Engineer: The target is a DUF1697 domain-containing protein from Microbacterium: MAIHEEFGVDTPVIHRTHAQLVSSESAQPFPGGEVKSVHAMFLEGAPSGGAIEALQQRLRDTERIALIGDDLWIDYGAGGVHSTKLTGTVLDRALGVAGTARNLRTTRTLIELTA

The starting antibody Fv, numbered sequentially along its heavy (H:) and light (L:) chains, is: VH: EVQLVESGGGLVQPGGSLRLSCVASGLTNSYNPNSWVRQAPGKGLEWVSAINGDKSSPYYSDSVKGRFTISRDSSMNTLYLQMDSLRVEDTAVYFCARDVLVVYRSKLSSVIYFAYWGQGTLVTVSS VL: QSVVTQPPSVSAAPGQKVTISCSGGSFKIGVFGVSWYQQLPGTAPKLLIYDNYFRYSGIPDRFSGSKSGTSATLDITGLQTGDEADYYCGTSKSWDHPIVFGGGTKLTVL

Here is the predicted structure of the unmutated complex.
Amino acid sequence: MAIHEEFGVDTPVIHRTHAQLVSSESAQPFPGGEVKSVHAMFLEGAPSGGAIEALQQRLRDTERIALIGDDLWIDYGAGGVHSTKLTGTVLDRALGVAGTARNLRTTRTLIELTA
Amino acid sequence: EVQLVESGGGLVQPGGSLRLSCVASGLTNSYNPNSWVRQAPGKGLEWVSAINGDKSSPYYSDSVKGRFTISRDSSMNTLYLQMDSLRVEDTAVYFCARDVLVVYRSKLSSVIYFAYWGQGTLVTVSS
Amino acid sequence: QSVVTQPPSVSAAPGQKVTISCSGGSFKIGVFGVSWYQQLPGTAPKLLIYDNYFRYSGIPDRFSGSKSGTSATLDITGLQTGDEADYYCGTSKSWDHPIVFGGGTKLTVL
Repeated sequence: MAIHEEFGVDTPVIHRTHAQLVSSESAQPFPGGEVKSVHAMFLEGAPSGGAIEALQQRLRDTERIALIGDDLWIDYGAGGVHSTKLTGTVLDRALGVAGTARNLRTTRTLIELTA
Repeated sequence: EVQLVESGGGLVQPGGSLRLSCVASGLTNSYNPNSWVRQAPGKGLEWVSAINGDKSSPYYSDSVKGRFTISRDSSMNTLYLQMDSLRVEDTAVYFCARDVLVVYRSKLSSVIYFAYWGQGTLVTVSS
Repeated sequence: QSVVTQPPSVSAAPGQKVTISCSGGSFKIGVFGVSWYQQLPGTAPKLLIYDNYFRYSGIPDRFSGSKSGTSATLDITGLQTGDEADYYCGTSKSWDHPIVFGGGTKLTVL
């Protein structure tokens, strides 16, 4: 439902348990961020060495990121997702592993649905 | 839920060596850098060493530089502290800690805090 | 070298408020953010506050952090006997020196 609204089609289930989603969302450092501007990218494994440094070089001044376990949390800030330099290609190249992105609103909905 | 478990502490003579291990259990965190923080009996917390990412240079406090080596295994689940040329003043409980790094465009704006701590392992350096 | 300074002890009765300061001398407290840690007797430290102001998950709102100039504070209101512990602030010296702890403050609940 929430996944469909975010992408406009049915998508594969995120490979996270309820406990993993709760743990990640509780630990993420952007709790006051706009729910459409804060995203989690749920990685399928450990990111490549140097990935965070590579992504840092492409951040706008209004953006910030944190890695919480294998979940990359991104606050796009006032610039929003459409102006970001953190494109899918940039993320894929820097991270070196596959991942599925969801905004904070969708992530909180998934926590409710998996309870 | 991540738990950090230290091991490898014990009694050793001055000039001796010990290797501490810290194993993460529960959710796997194969990327985030880890730190060692120590606390001498009756004293405060002292940062010892950290390693950022699997390719970043390790960092050491001046008190241990040249004597201690921090490393991680290839799975990134285990953090090590190789302690050589131990001194009486190295006597402490050694905690493994895992930081969270909030990264901004400017390194001067980036923030580090220690969200996860192990229970500690005691190292006693005594003749 | 500058030392991150905390009062060595504070005390108050149950229900009262205490304030614990953290000041940086030559460190610019708050440039890299201040975190606060509670260490109950015989236990590992526990994160209370990060990035000057934000309570970590599960920390009650009677714990609050603030920052002014080169100084940061931890306030504990509604003091309970279980709050009796050592409290440490921490801040980064530089991006490659991840934390310098204050000397610690022993809180006694009378």

Analyst: All structures and binding outcomes here are predictions, with no measurements behind them.

Engineer: What does H:K55I do?

Analyst: It is predicted to boost binding, and this variant becomes the reference. In CDR-H2, H:Lys55 has no stable contact, whereas isoleucine rests against target Ile52. Pairing two hydrophobic side chains plausibly explains the gain.

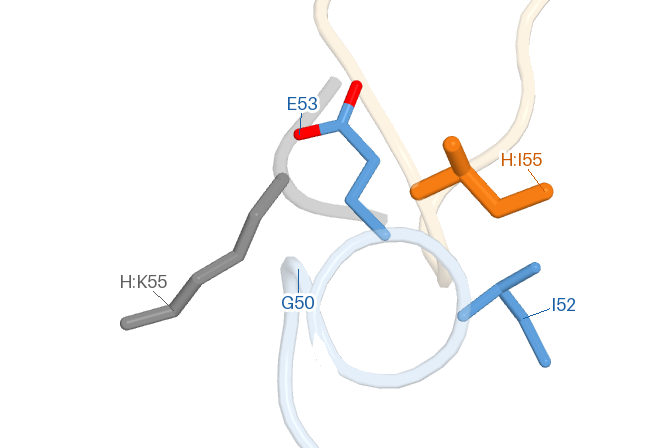
H:K55I near target Gly50, Ile52 and Glu53, with the old side chain gray, the new one orange and target residues blue. Each close-up shows one of several predicted models, with close polar atoms joined by dashes; the text counts only contacts that most of the models share.

Engineer: What about H:I55S with H:R105L?

Analyst: The modelled interaction gets much weaker. H:Ile55 lies against target Ile52, and H:Arg105 in CDR-H3 against target Gln57 and Leu59. The variant has no reliable pose, so its contacts are unknown. Losing the hydrophobic pairing may matter, but the mutations cannot be separated.

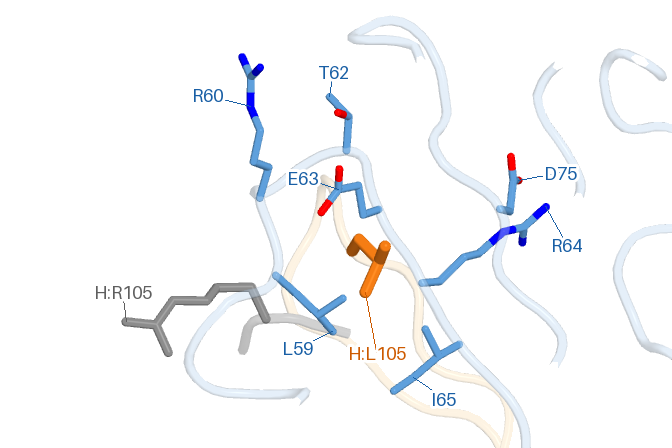
H:R105L overlaid on the reference pose, near target Leu59, Arg60 and Arg64.

Engineer: And H:L27Y with H:Y116W?

Analyst: Together they are predicted to diminish binding. Position 27 in CDR-H1 trades target Ala19 for Gln20, Ser24, Ile68 and Gly69, while CDR-H3 position 116 stays marginal. The binder shifts, gaining some contacts but losing the backbone hydrogen bond from H:Asp54 to target Gly50. The larger rings may disturb the fit.

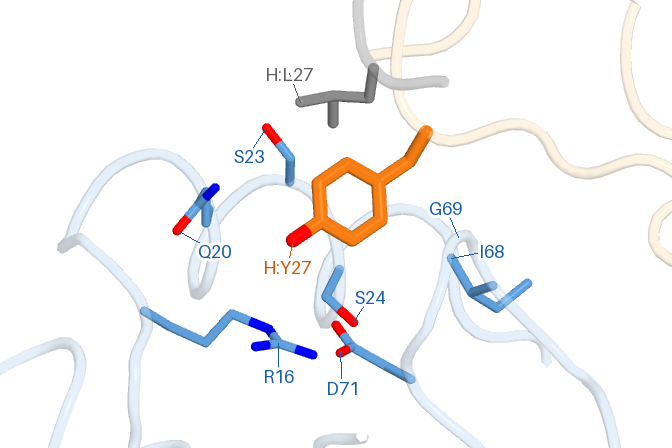
H:L27Y near target Gln20, Ser24 and Ile68, with the reference overlaid on the new pose.

Engineer: How does H:K107Y fare?

Analyst: Predicted binding drops sharply. In CDR-H3, tyrosine keeps lysine's contact with target Gln56 and adds a hydrogen bond to it, but the H:Asp54 backbone bond to target Gly50 disappears. That trade may contribute, though it hardly explains so large a drop.

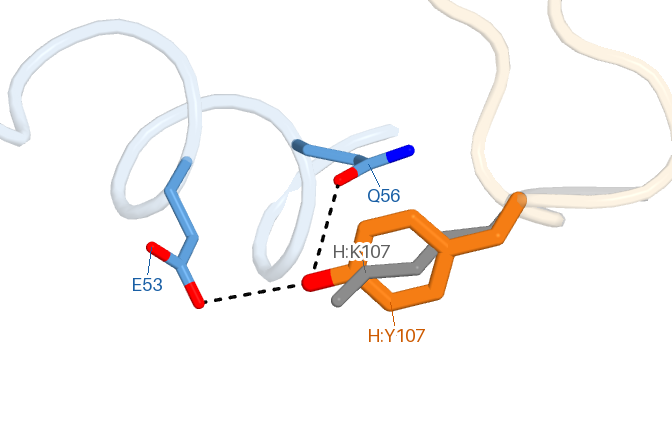
H:K107Y beside target Glu53 and Gln56.

Engineer: What happens with H:D54L and H:Y104R?

Analyst: The modelled interaction gets stronger, and both carry into the reference. H:Leu54 nestles against target Ile52 and Leu67, which suit it chemically better than aspartate, and its backbone bonding extends from target Gly50 to Ala51 and Ile52. H:Thr28 also gains contacts with target Ala19, Gln20 and Ser23.

In CDR-H3, H:Arg104 keeps the backbone bond to target Gln56 and still lies along target Arg64, but replaces tyrosine's hydrogen bond there with a like-charge encounter. Leucine seems the likelier contributor, though neither mutation is tested alone.

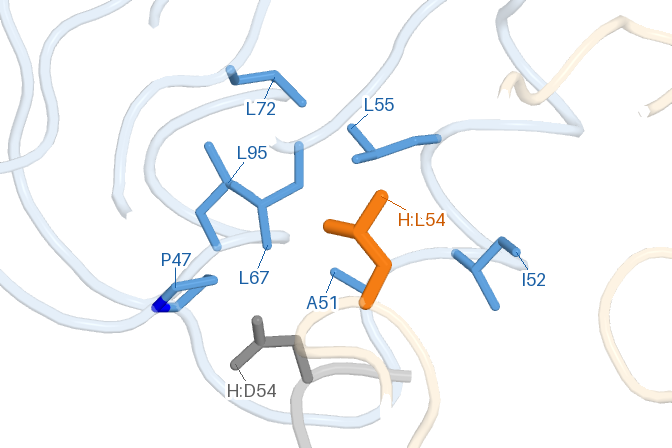
H:D54L among target Ala51, Ile52, Leu55 and Leu67.

Engineer: Does H:V102I with H:R105K change anything?

Analyst: The pair is predicted to boost binding, and the reference takes on both. In CDR-H3, H:Ile102 meets target Pro29, Phe30 and Arg64 as valine does, perhaps filling the space better. H:Lys105 keeps arginine's contact with target Leu59 and adds a hydrogen bond to its backbone. L:Trp95 also reaches target Gln56. Either mutation could be responsible.

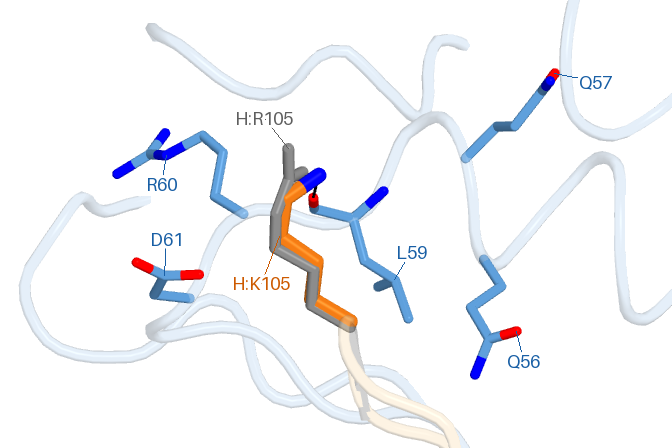
H:R105K near target Gln57, Leu59 and Arg60.

Engineer: How about H:R104V with H:S110Q?

Analyst: The modelled interaction gets far weaker. Valine removes the like-charge pairing with target Arg64 while keeping that contact and the backbone bond to target Gln56. CDR-H3 position 110 only grazes Gln56 either way. The cost may lie farther off, where H:Thr28 loses target Ala19, Gln20 and Ser23.

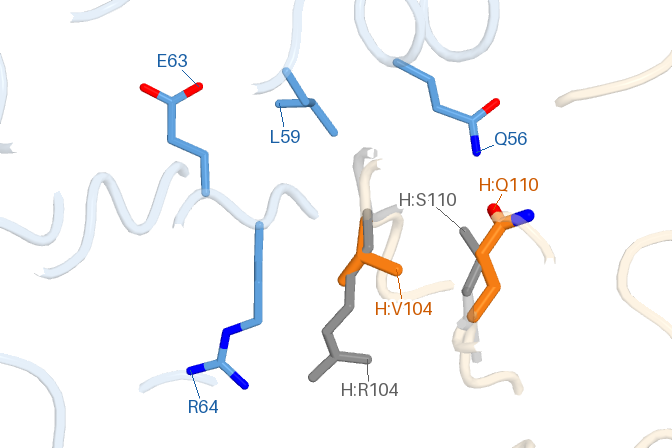
H:R104V and H:S110Q near target Gln56 and Arg64.

Engineer: What comes of H:Y113L?

Analyst: It is predicted to diminish binding greatly. H:Tyr113 in CDR-H3 only brushes target Pro29, and leucine makes no lasting contact. H:Val100 gains Pro29, but H:Thr28 and H:Tyr31 lose target Ala19 and Ala27, respectively. The tyrosine may support the loops' arrangement, since its direct contact explains little.

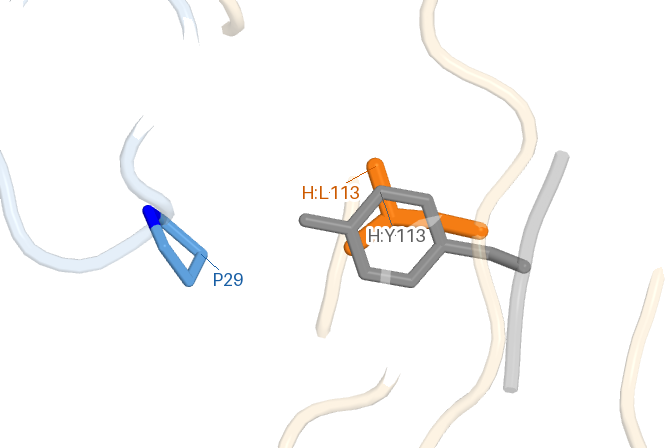
H:Y113L near target Pro29.

Engineer: And H:S30D with H:Y31F?

Analyst: Modelled binding weakens. In CDR-H1, H:Ser30 hydrogen-bonds to target Ser23 and the Ser24 backbone. Aspartate loses both bonds and sits by target Gly69, where nearby Asp70 and Asp71 probably repel it. Position 31 moves from target Ser23 and Ala27 to Ile68, and H:Thr28 loses its bond to Ser23.

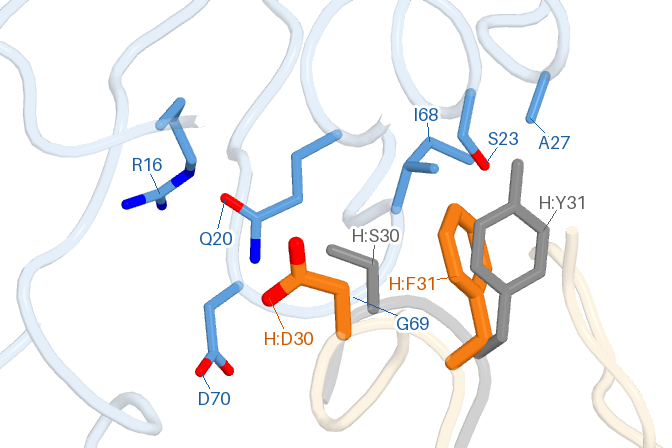
H:S30D and H:Y31F near target Ser23, Ile68 and Asp70, with the reference overlaid on the new pose.

Engineer: What do H:L101G and H:R104K do?

Analyst: They make the modelled interaction much weaker. Lysine keeps arginine's contacts with target Gln56 and Arg64. H:Leu101 only skims target Ile52, Ile65, Ala66 and Leu67, and glycine skims all but Ile52. CDR-H1 loses contacts with target Ala19, Ser24 and Ala27. Glycine might loosen CDR-H3, but its effect is not isolated.

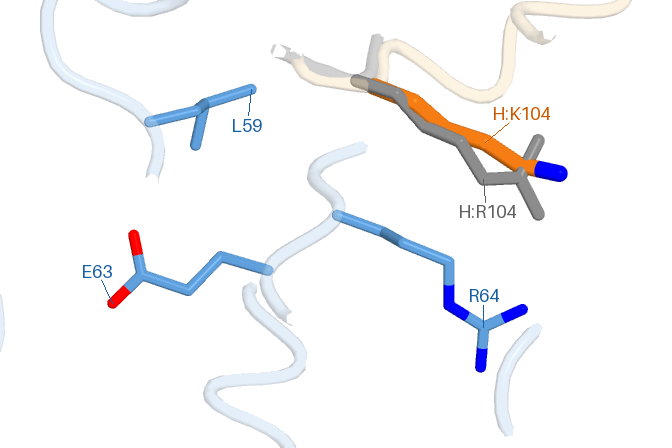
H:R104K beside target Leu59, Glu63 and Arg64.

Engineer: What about H:L54Y with H:Y113H?

Analyst: That pairing is predicted to diminish binding. H:Tyr54 still meets target Ile52 and Leu67 but lacks the backbone bonds to target Ala51 and Ile52, perhaps because the ring holds the loop away. Histidine, like H:Tyr113, just brushes target Pro29. CDR-H1 again loses target Ala19, Ser24 and Ala27.

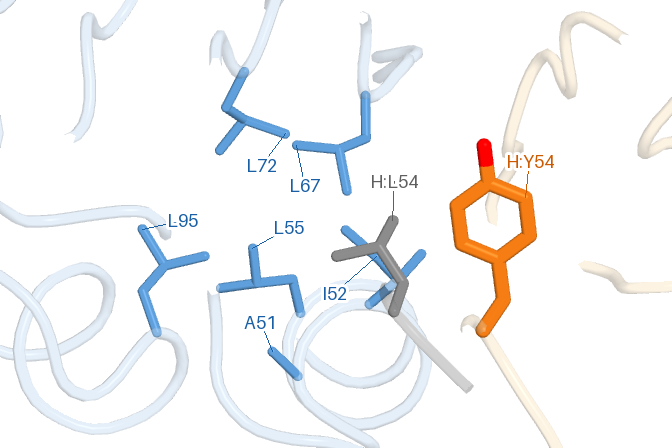
H:L54Y among target Ala51, Ile52 and Leu67.

Engineer: How do H:V100M and L:Y50V fare?

Analyst: Predicted binding falls steeply. H:Val100 in CDR-H3 sits against target Ile68, which methionine only grazes. Framework residue L:Tyr50 lies against target Pro29 and hydrogen-bonds to its backbone. Valine, shorter and without a hydroxyl, does neither. H:Asn29 also loses its hydrogen bond to target Asp70. Both mutations may contribute.

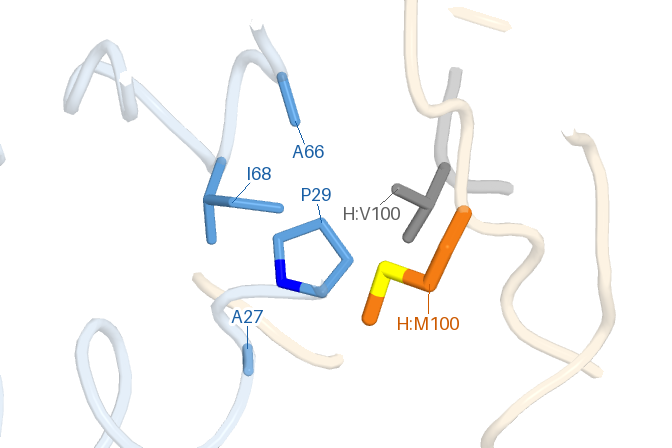
H:V100M near target Ala27, Pro29 and Ile68.

Engineer: And H:L54T with H:K105Q?

Analyst: The modelled interaction gets weaker. Threonine, smaller and more polar, gives up leucine's packing on target Ile52 and Leu67 along with its backbone bonds. H:Gln105 keeps the hydrogen bond to target Leu59 but leans toward target Arg60 and Asp61. H:Arg98 loses its bond to the target Leu67 backbone. Position 54 looks the likelier cause.

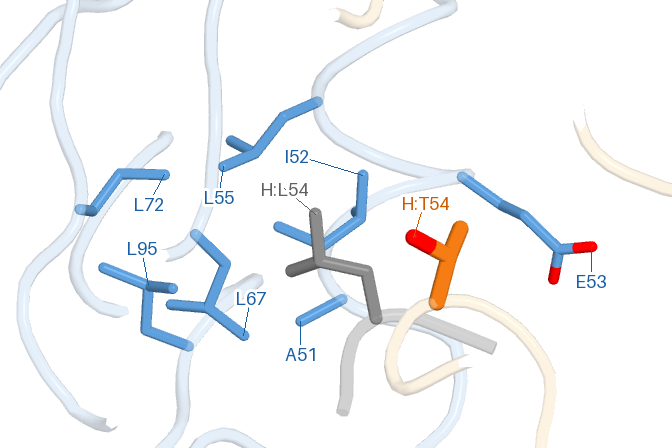
H:L54T near target Ile52, Glu53 and Leu67.

Engineer: What happens with H:Y113R and L:Y50K?

Analyst: They are predicted to diminish binding severely. Both tyrosines border target Pro29, and neither charged replacement holds a contact. The binder shifts, and H:Thr28 leaves target Ala19, Gln20 and Ser23 for Asp70. Aromatic rings probably suit this proline better than flexible, charged side chains.

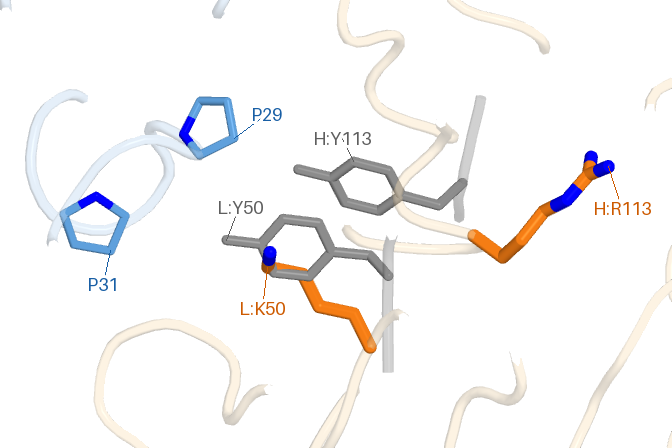
L:Y50K and H:Y113R near target Pro29 and Pro31.

Engineer: What about H:S30A with H:V103W?

Analyst: Modelled binding becomes far weaker. Alanine lacks the hydroxyl of H:Ser30, and the bonds to target Ser23 and Ser24 vanish. In CDR-H3, H:Trp103 keeps valine's packing on target Ile52 and Ile65 and its backbone bond to Ile65, but loses target Gln56. H:Ile55 also loses target Ile52, suggesting crowding, though either mutation could be at fault.

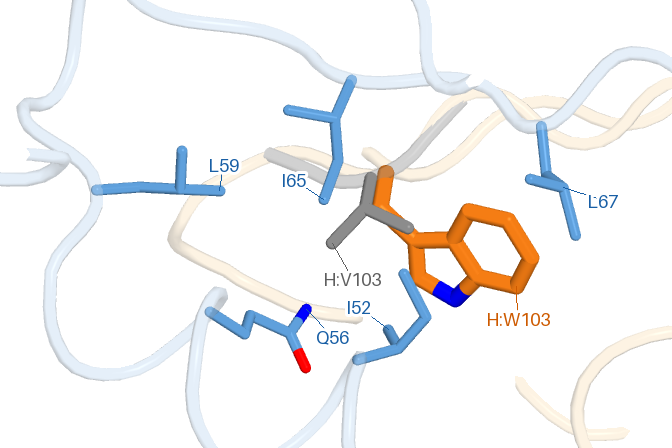
H:V103W among target Ile52, Gln56 and Ile65.

Engineer: Which design is best overall?

Analyst: The reference carrying H:D54L, H:K55I, H:V102I, H:Y104R and H:R105K. Its interface is confidently modelled, and its predicted binding is far stronger than the starting design's: VH: EVQLVESGGGLVQPGGSLRLSCVASGLTNSYNPNSWVRQAPGKGLEWVSAINGLISSPYYSDSVKGRFTISRDSSMNTLYLQMDSLRVEDTAVYFCARDVLIVRKSKLSSVIYFAYWGQGTLVTVSS VL: QSVVTQPPSVSAAPGQKVTISCSGGSFKIGVFGVSWYQQLPGTAPKLLIYDNYFRYSGIPDRFSGSKSGTSATLDITGLQTGDEADYYCGTSKSWDHPIVFGGGTKLTVL

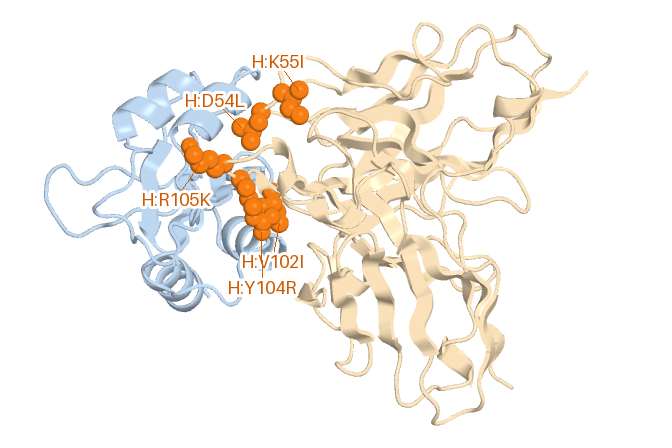
The final complex, with the target pale blue, the binder pale orange and the mutated side chains as orange spheres.

Engineer: So what does this target want from a binder?

Analyst: The predictions favor aliphatic side chains on its hydrophobic surfaces: H:Leu54, H:Ile55 and H:Val103 around target Ile52, H:Val100 on target Ile68, and H:Ile102 on target Pro29 and Phe30. These are supported by hydrogen bonds to the target backbone at Ala51, Ile52, Leu59, Ile65 and Leu67.

They also favor small hydroxyl-bearing residues, H:Thr28 and H:Ser30, at target Ser23, with L:Tyr50 and H:Tyr113 near target Pro29. The long, basic H:Arg104 and H:Lys105 belong to the best design, though their individual value is uncertain.

They argue against replacing H:Tyr113 with leucine or H:Lys107 with tyrosine. Less certainly, because the mutations come in pairs, they disfavor large rings at H:27, H:54 and H:103, negative charge near target Asp70, and charged residues facing target Pro29.